# Fitting a minibinder to a charged helical surface

An arginine stands out on this target, a positive charge beside a helix studded with acidic side chains. The target is a zinc- or iron-chelating domain-containing protein, and the candidate binder is an 89-residue minibinder.

Target sequence: MDELLINWEQKAQEQQKENKQFLQKLQTKRGRGVEKLLPDMHDEAFSHVDCLKCANCCKTISPRFKMPDIKRISKYLGMKESAFIEKYLRMDSDGDYVVKFSPCPFLDADNYCSIYDARPGDCENYPYTDSFDFIKRPNITYLNSTICPAVFYVLERLKKVTKL

Starting binder: QTEAERLRRFRRIVARLLARGPLAVARRIVREGFTPEQADRHFLAVAAQIDDPEEYVGIIEARREARRLRERHLGYDGRRYRRHHRRRQ

Modelled complex:
Amino acid sequence: MDELLINWEQKAQEQQKENKQFLQKLQTKRGRGVEKLLPDMHDEAFSHVDCLKCANCCKTISPRFKMPDIKRISKYLGMKESAFIEKYLRMDSDGDYVVKFSPCPFLDADNYCSIYDARPGDCENYPYTDSFDFIKRPNITYLNSTICPAVFYVLERLKKVTKL
Amino acid sequence: QTEAERLRRFRRIVARLLARGPLAVARRIVREGFTPEQADRHFLAVAAQIDDPEEYVGIIEARREARRLRERHLGYDGRRYRRHHRRRQ
């Protein structure tokens, strides 16, 4: 395990003030150009993180299922769209479809996703460490840093290389 | 040659050539016959040890340039196969 990730969950909680302030600084003119570092730093983070050993996001987060996702997944599973919605999804308070159950019903015992090849776009893009979304939504990024070790890793590396 | 020996050779190339710019590093890495996968892993391993802003940027730019040089042989359709944002083993 990379040294930055030792006790990362505890560190993420203890560093809440520091990390929220850093993310706010990234949104100022002092953070201009930092988004250009994210694709390579994302790859660096995932060279240290094995999602099959972690699965924290699948265990704790309810990703959005948009209608194109529902169409693709129901076809993948050989189900009618209405049957897929009825069996697996509910509408949340924001009007988004999410899974009825936590942990995600598609998370297998070995942490593999049973619908990986058809997974929702939100699961494909999570944890959003390779795009401007990391900077654009600092409260969400902080929250993700308490759930996903790759987000914590990117946050720590950015603090080191940007000196902000 | 072992992975550790390849990484040490990679680090020496970077140390020698980075002052000449990221393209010089990239051209040498491609010429030295590292596979695309080896080069990519080694650039990331070097980057992970760098805290200096200018040096870090130089390394990631060299990684990007090495990818571009290798993609030249695929340039008929300009295709970059979608990289998964999260790699899983």
């Amino acid at each position: 395990m990379d040294e930055l990730l030792i006790n990362w969950e505890q560190k993420a909680q203890e560093q809440q003030k520091e990390n929220k302030q850093f993310l706010q600084k990234l949104q100022t003119k002092r953070g201009r150009g930092v988004e250009k570092l994210l694709p390579d730093m994302h790859d660096e983070a995932f060279s240290h993180v094995d999602c099959l050993k972690c699965a924290n996001c699948c265990k704790t987060i309810s990703p959005r299922f948009k209608m194109p996702d529902i169409k693709r997944i129901s076809k993948y599973l050989g189900m009618k769209e209405s049957a897929f919605i009825e069996k697996y999804l509910r509408m949340d308070s924001d009007g988004d479809y999410v899974v009825k159950f936590s942990p995600c019903p598609f998370l297998d015992a070995d942490n593999y996703c049973s619908i990986y090849d058809a997974r929702p776009g939100d699961c494909e893009n999570y944890p959003y460490t390779d795009s401007f979304d990391f900077i654009k939504r600092p409260n969400i990024t902080y929250l993700n840093s308490t759930i996903c070790p790759a987000v914590f890793y990117v946050l720590e590396r950015l603090k080191k290389v940007t000196k902000l | 040659q072992t992975e550790a020996e390849r990484l040490r050779r990679f680090r020496r190339i970077v140390a020698r050539l980075l002052a000449r710019g990221p393209l010089a590093v990239a051209r040498r890495i491609v010429r030295e016959g590292f596979t695309p996968e080896q080069a990519d892993r080694h650039f990331l391993a070097v980057a992970a040890q760098i805290d200096d802003p200018e040096e870090y940027v130089g390394i990631i730019e060299a990684r990007r340039e090495a990818r571009r040089l290798r993609e030249r042989h695929l340039g008929y359709d300009g295709r970059r196969y979608r990289r998964h944002h999260r790699r899983r083993q």

That arginine is the target's R157, and its acidic neighbours are D40, D43 and E44. Every structure and binding outcome here is a prediction, with no measurement behind it. Each design makes substitutions in the best binder so far, called the incumbent.

## Design 1

What happens with L to K at position 44 and I to Y at position 60? The leucine rests against the target's D43 and E44, the isoleucine against its L37 and D40.

Prediction: Computed binding goes down sharply, and the starting binder stays. No reliable bound arrangement emerges. Either substitution could disrupt the fit, and this design cannot separate them.

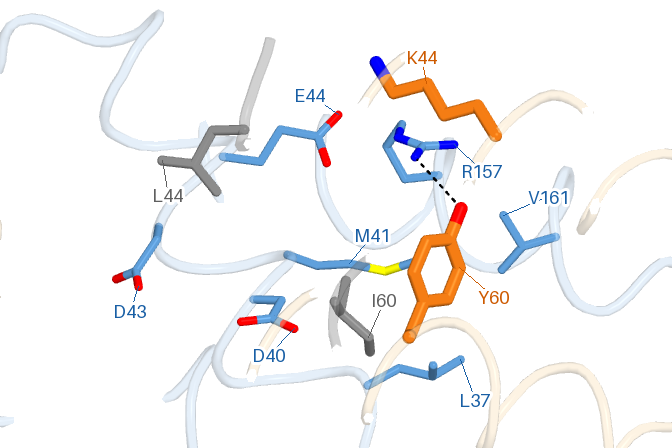
L to K at position 44 and I to Y at position 60, with old side chains gray, new ones orange and target residues, including L37, D40, D43 and E44, blue. Dashes in these pictures mark polar contacts in a single prediction; some don't hold up in repeat predictions, and the text doesn't count them.

## Design 2

What does A to M at position 47 do? The alanine makes a backbone hydrogen bond to the target's R157.

Prediction: This design is expected to be a stronger binder and becomes the incumbent. Methionine keeps the backbone bond and reaches the target's D40 and E44, probably covering surface that alanine leaves open. Elsewhere, binder Y56 gains a hydrogen bond to target E44, while binder R67 loses its salt bridge to target D43.

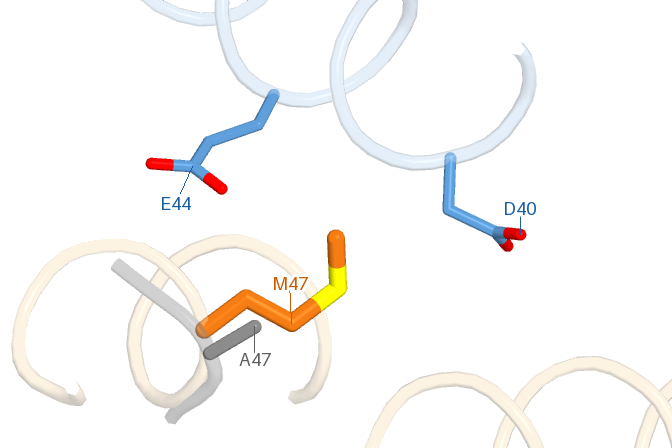
A to M at position 47, beside target D40 and E44.

## Design 3

How about H to A at position 42? This binder histidine has no lasting contact with the target.

Prediction: Computed binding is about the same, so the incumbent stays. Alanine makes no steady contact either. Binder Y81 and H84 pick up contacts with target F46 and Y116, respectively, without evident benefit.

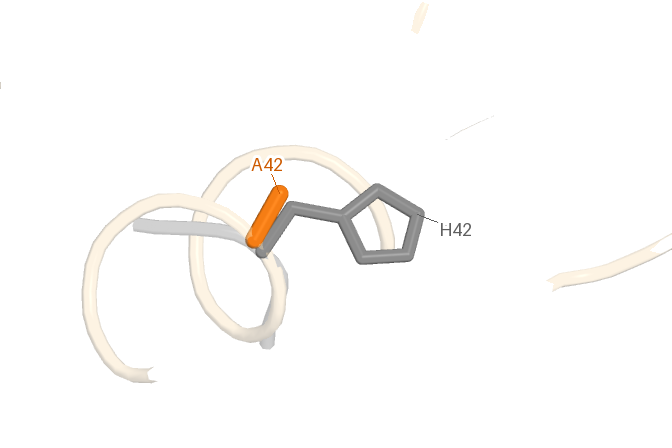
H to A at position 42, with no target residue close enough to draw.

## Design 4

What follows from L to G at position 44? The leucine lies against the target's D43 and E44.

Prediction: The design is predicted to bind far more weakly, and leucine stays. The binder can no longer be placed with confidence. Glycine removes the side chain and tends to loosen helices, and either effect could be responsible.

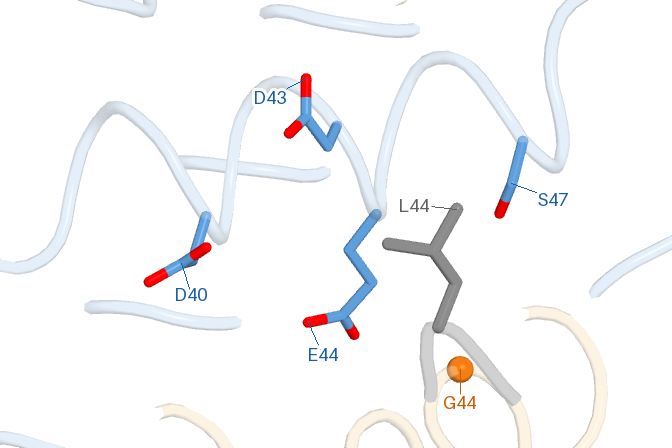
L to G at position 44, near target D40, D43, E44 and S47.

## Design 5

How does R to Q at position 63 fare? The arginine forms salt bridges with the target's D40 and D43 and leans against the latter.

Prediction: Computed binding goes down steeply, leaving the incumbent in place. There is no dependable complex to inspect. Glutamine can donate hydrogen bonds but is shorter and neutral, which suggests that this acidic pair needs arginine's charge, its reach or both.

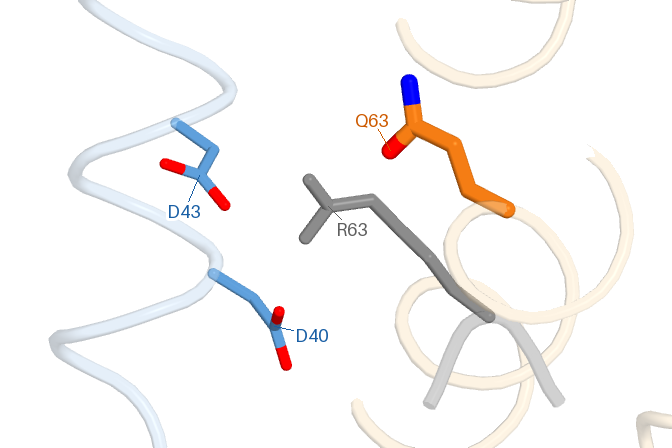
R to Q at position 63, with target D40 and D43.

## Design 6

What comes of A to V at position 48? The alanine touches the target's E44.

Prediction: A weaker binder is expected, and the substitution is dropped. Valine still touches target E44, so the contacts do not explain the loss. Its branched side chain may crowd this spot or suit the helix less well.

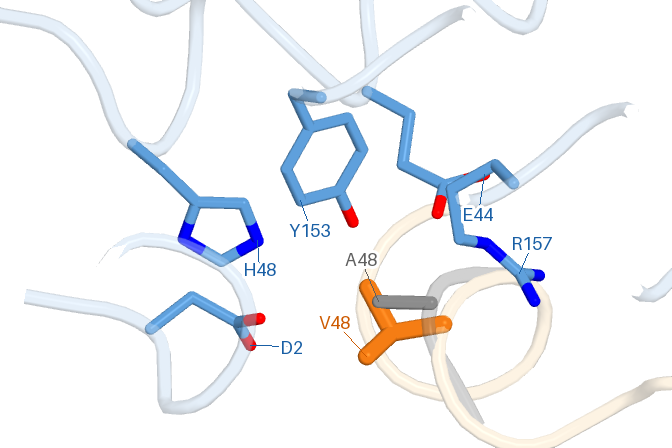
A to V at position 48, among target E44, H48, Y153 and R157.

## Design 7

What if L to V at position 44 accompanies R to Q at position 64? The leucine meets the target's D43 and E44. The arginine forms a salt bridge with target D40 and a hydrogen bond to the backbone of target K36.

Prediction: This design is predicted to bind more weakly and is set aside. Valine keeps leucine's partners, while glutamine makes only a hydrogen bond to target D40. The lost charge pairing is a plausible cause, though the shorter valine may contribute.

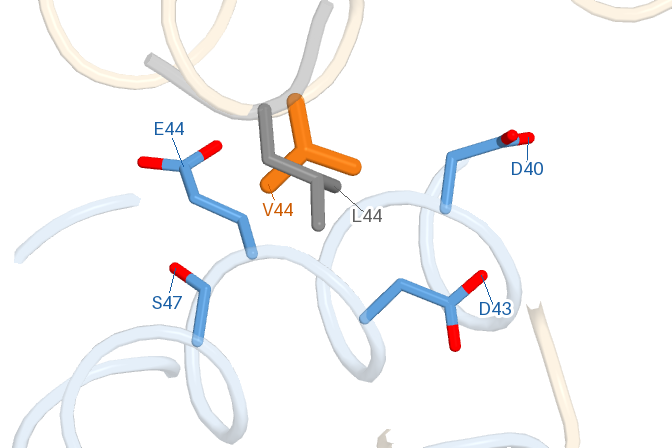
L to V at position 44, near target D40, D43, E44 and S47.

## Design 8

What is the effect of H to D at position 73? The histidine sits in the binder's fourth helix without steadily touching the target.

Prediction: Expected binding hardly moves, and the incumbent stands. Aspartate also finds no partner, so its charge is probably too remote to matter.

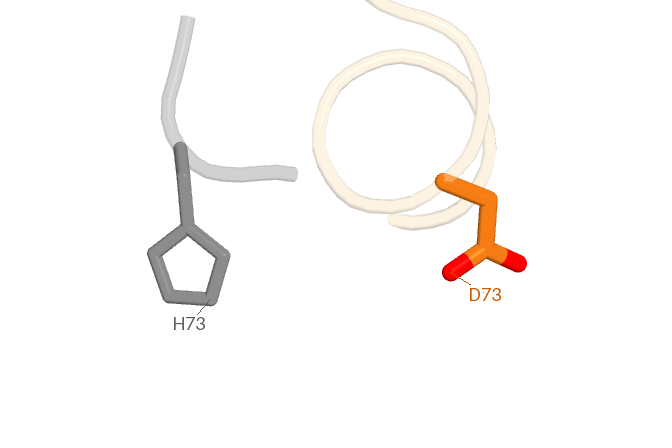
H to D at position 73, with the old binder overlaid on the new pose and no target residue near enough to show.

## Design 9

Where does R to P at position 79 lead? This arginine lies in a binder loop with no persistent target contact.

Prediction: Computed binding holds roughly level, and proline is not adopted. It makes no lasting contact, though binder H84 gains a backbone hydrogen bond to target Y116. The loop apparently tolerates proline's restricted backbone.

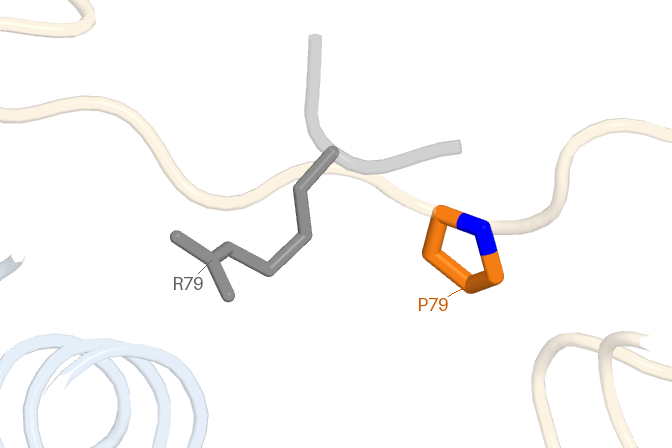
R to P at position 79, with the old binder overlaid on the new pose and no target residue within drawing range.

## Design 10

What does I to T at position 60 bring? The isoleucine sits against the target's L37 and D40.

Prediction: A much weaker binder is expected, so isoleucine stays. Threonine touches target D40 but loses L37, and binder R64 loses its bond to the target's K36 backbone. New contacts from binder D51, Y56 and H85 do not compensate. A smaller, polar side chain is probably a poor partner for the target's nonpolar leucine.

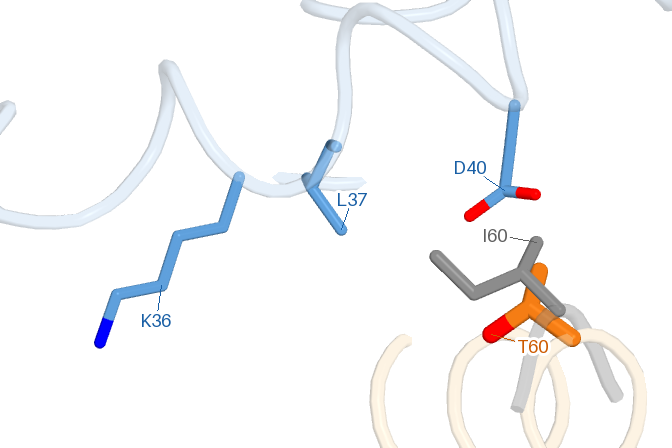
I to T at position 60, beside target K36, L37 and D40.

## Design 11

How do I to F at position 60 and H to R at position 85 fare together? The isoleucine contacts the target's L37 and D40, and the histidine, in a loop, touches its C51.

Prediction: Computed binding goes down a long way, and neither substitution is kept. The binder's placement becomes uncertain. Alongside the tyrosine and threonine results, this suggests that position 60 needs both moderate size and nonpolar character, although neither aromatic residue is tested alone.

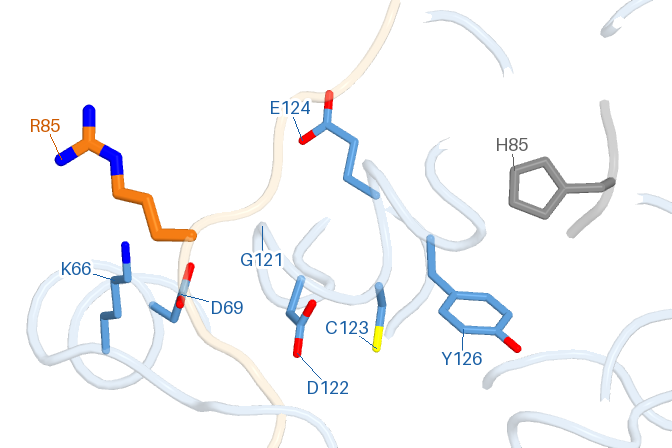
H to R at position 85, with the variant overlaid on the earlier design's pose near target D122, C123 and E124.

## Design 12

What about Y to I at position 56 with R to M at position 79? The tyrosine nestles against the target's M41 and V161 and hydrogen bonds to its E44. The arginine has no steady partner.

Prediction: The design is predicted to bind much more weakly, and the incumbent remains. Isoleucine only grazes target M41, R157 and V161, while methionine makes no lasting contact. Binder R87 gains a salt bridge to target D117. Losing tyrosine's ring and hydroxyl is the likelier cause, since position 79 tolerates even proline.

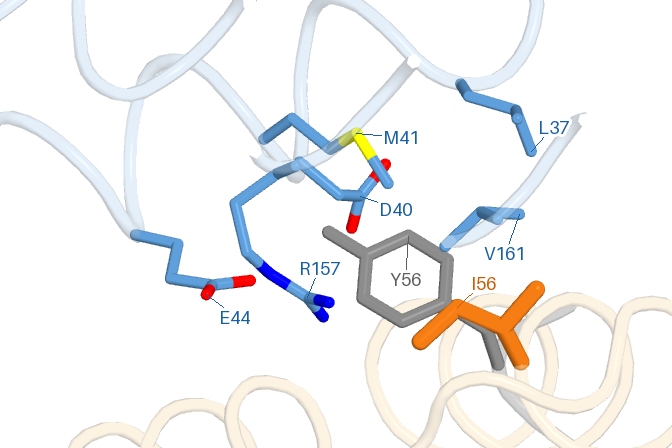
Y to I at position 56, with target M41, E44, R157 and V161.

## Design 13

What happens with R to E at position 87? This loop arginine just brushes the target's Y112.

Prediction: Computed binding is essentially unchanged, as is the incumbent. Glutamate brushes the same residue, and binder H84 gains contact with target C51. Such a marginal position seems indifferent to charge reversal.

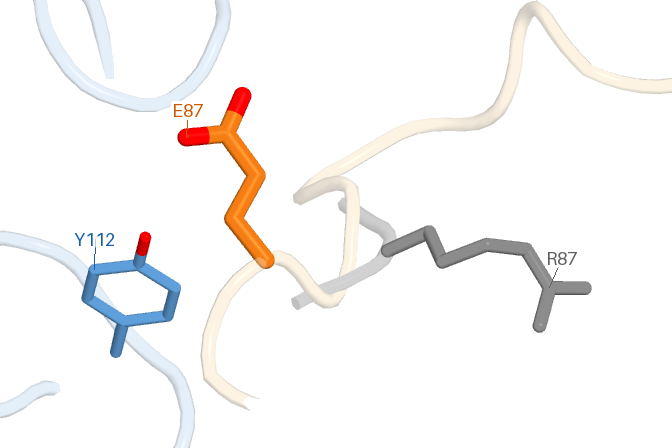
R to E at position 87 near target Y112, with the old binder overlaid on the new pose.

## Design 14

What results from A to S at position 48 plus R to F at position 70? The alanine touches the target's E44, while the arginine has no stable target contact.

Prediction: This design is predicted to bind more tightly, and both substitutions enter the incumbent. Serine keeps the contact with target E44 and adds hydrogen bonds to target H48 and Y153. Phenylalanine finds no steady partner, and the binder shifts on the target. A small hydroxyl plausibly suits this polar spot better than valine's methyl groups, but serine's contribution is not isolated.

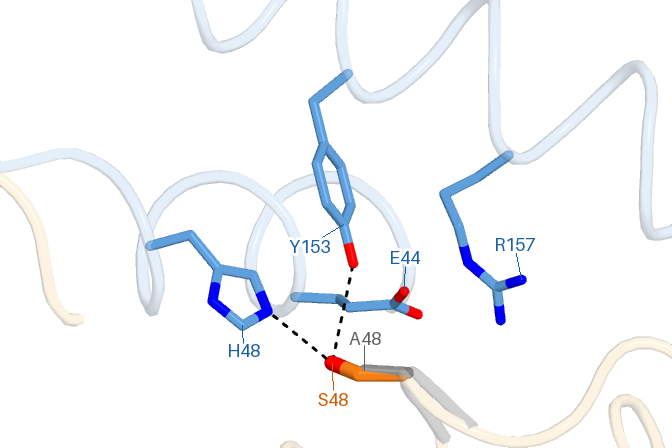
A to S at position 48, among target E44, H48, Y153 and R157.

## Design 15

What do D to N at position 51 and R to K at position 87 do? The aspartate forms a salt bridge with the target's R157 and rests against its K160. The arginine now skims target Y116 and R119.

Prediction: Expected binding is much the same, and neither substitution carries forward. Asparagine hydrogen bonds to target R157 and still meets K160. Lysine bonds to the backbone of target N111 and lies against Y112. The salt bridge may be replaceable, or the two substitutions may offset each other.

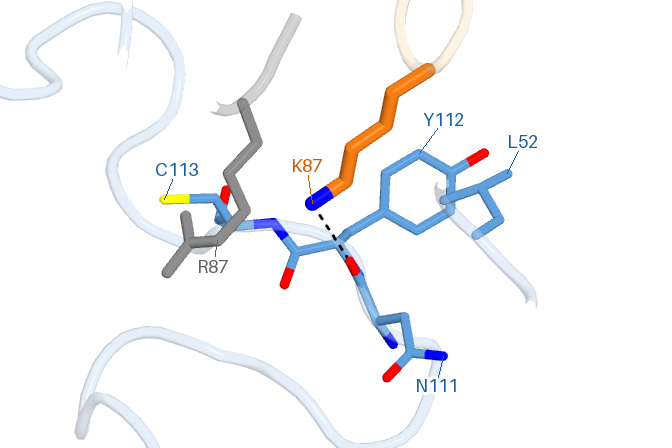
R to K at position 87 near target N111 and Y112, with the old binder overlaid on the new pose.

## What the target wants

Design 14 is the best overall and is predicted to bind far more tightly than the starting binder. It carries A to M at position 47, A to S at position 48 and R to F at position 70.

Final binder: QTEAERLRRFRRIVARLLARGPLAVARRIVREGFTPEQADRHFLAVMSQIDDPEEYVGIIEARREARRLFERHLGYDGRRYRRHHRRRQ

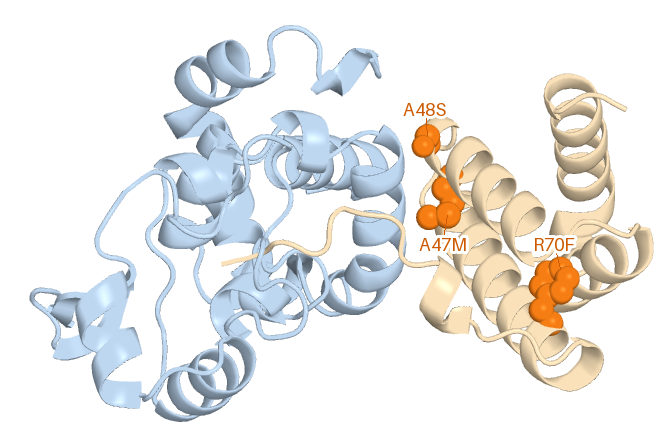
The final complex, with the target pale blue, the binder pale orange and side chains that differ from the start as orange spheres.

The predictions favor an interface carried by the binder's third and fourth helices. On the fourth, they favor tyrosine at position 56 against target M41 and V161, and isoleucine at 60 against target L37. Arginines at 63 and 64 complement the target's acidic helix, with clearer evidence for 63.

On the third helix, they favor leucine at position 44, a long, flexible methionine at 47 and a small residue at 48, apparently best as a serine bonding to target H48 and Y153. The target's R157 is held by backbone hydrogen bonds from binder positions 47 and 50 and by a polar side chain at 51.

Binder positions 42, 73, 79 and 87 appear tolerant of the substitutions tried. The predictions argue against glycine at 44, valine at 48, threonine at 60 and glutamine at 63. Less directly, they also argue against placing an aromatic ring at 60 or removing the one at 56.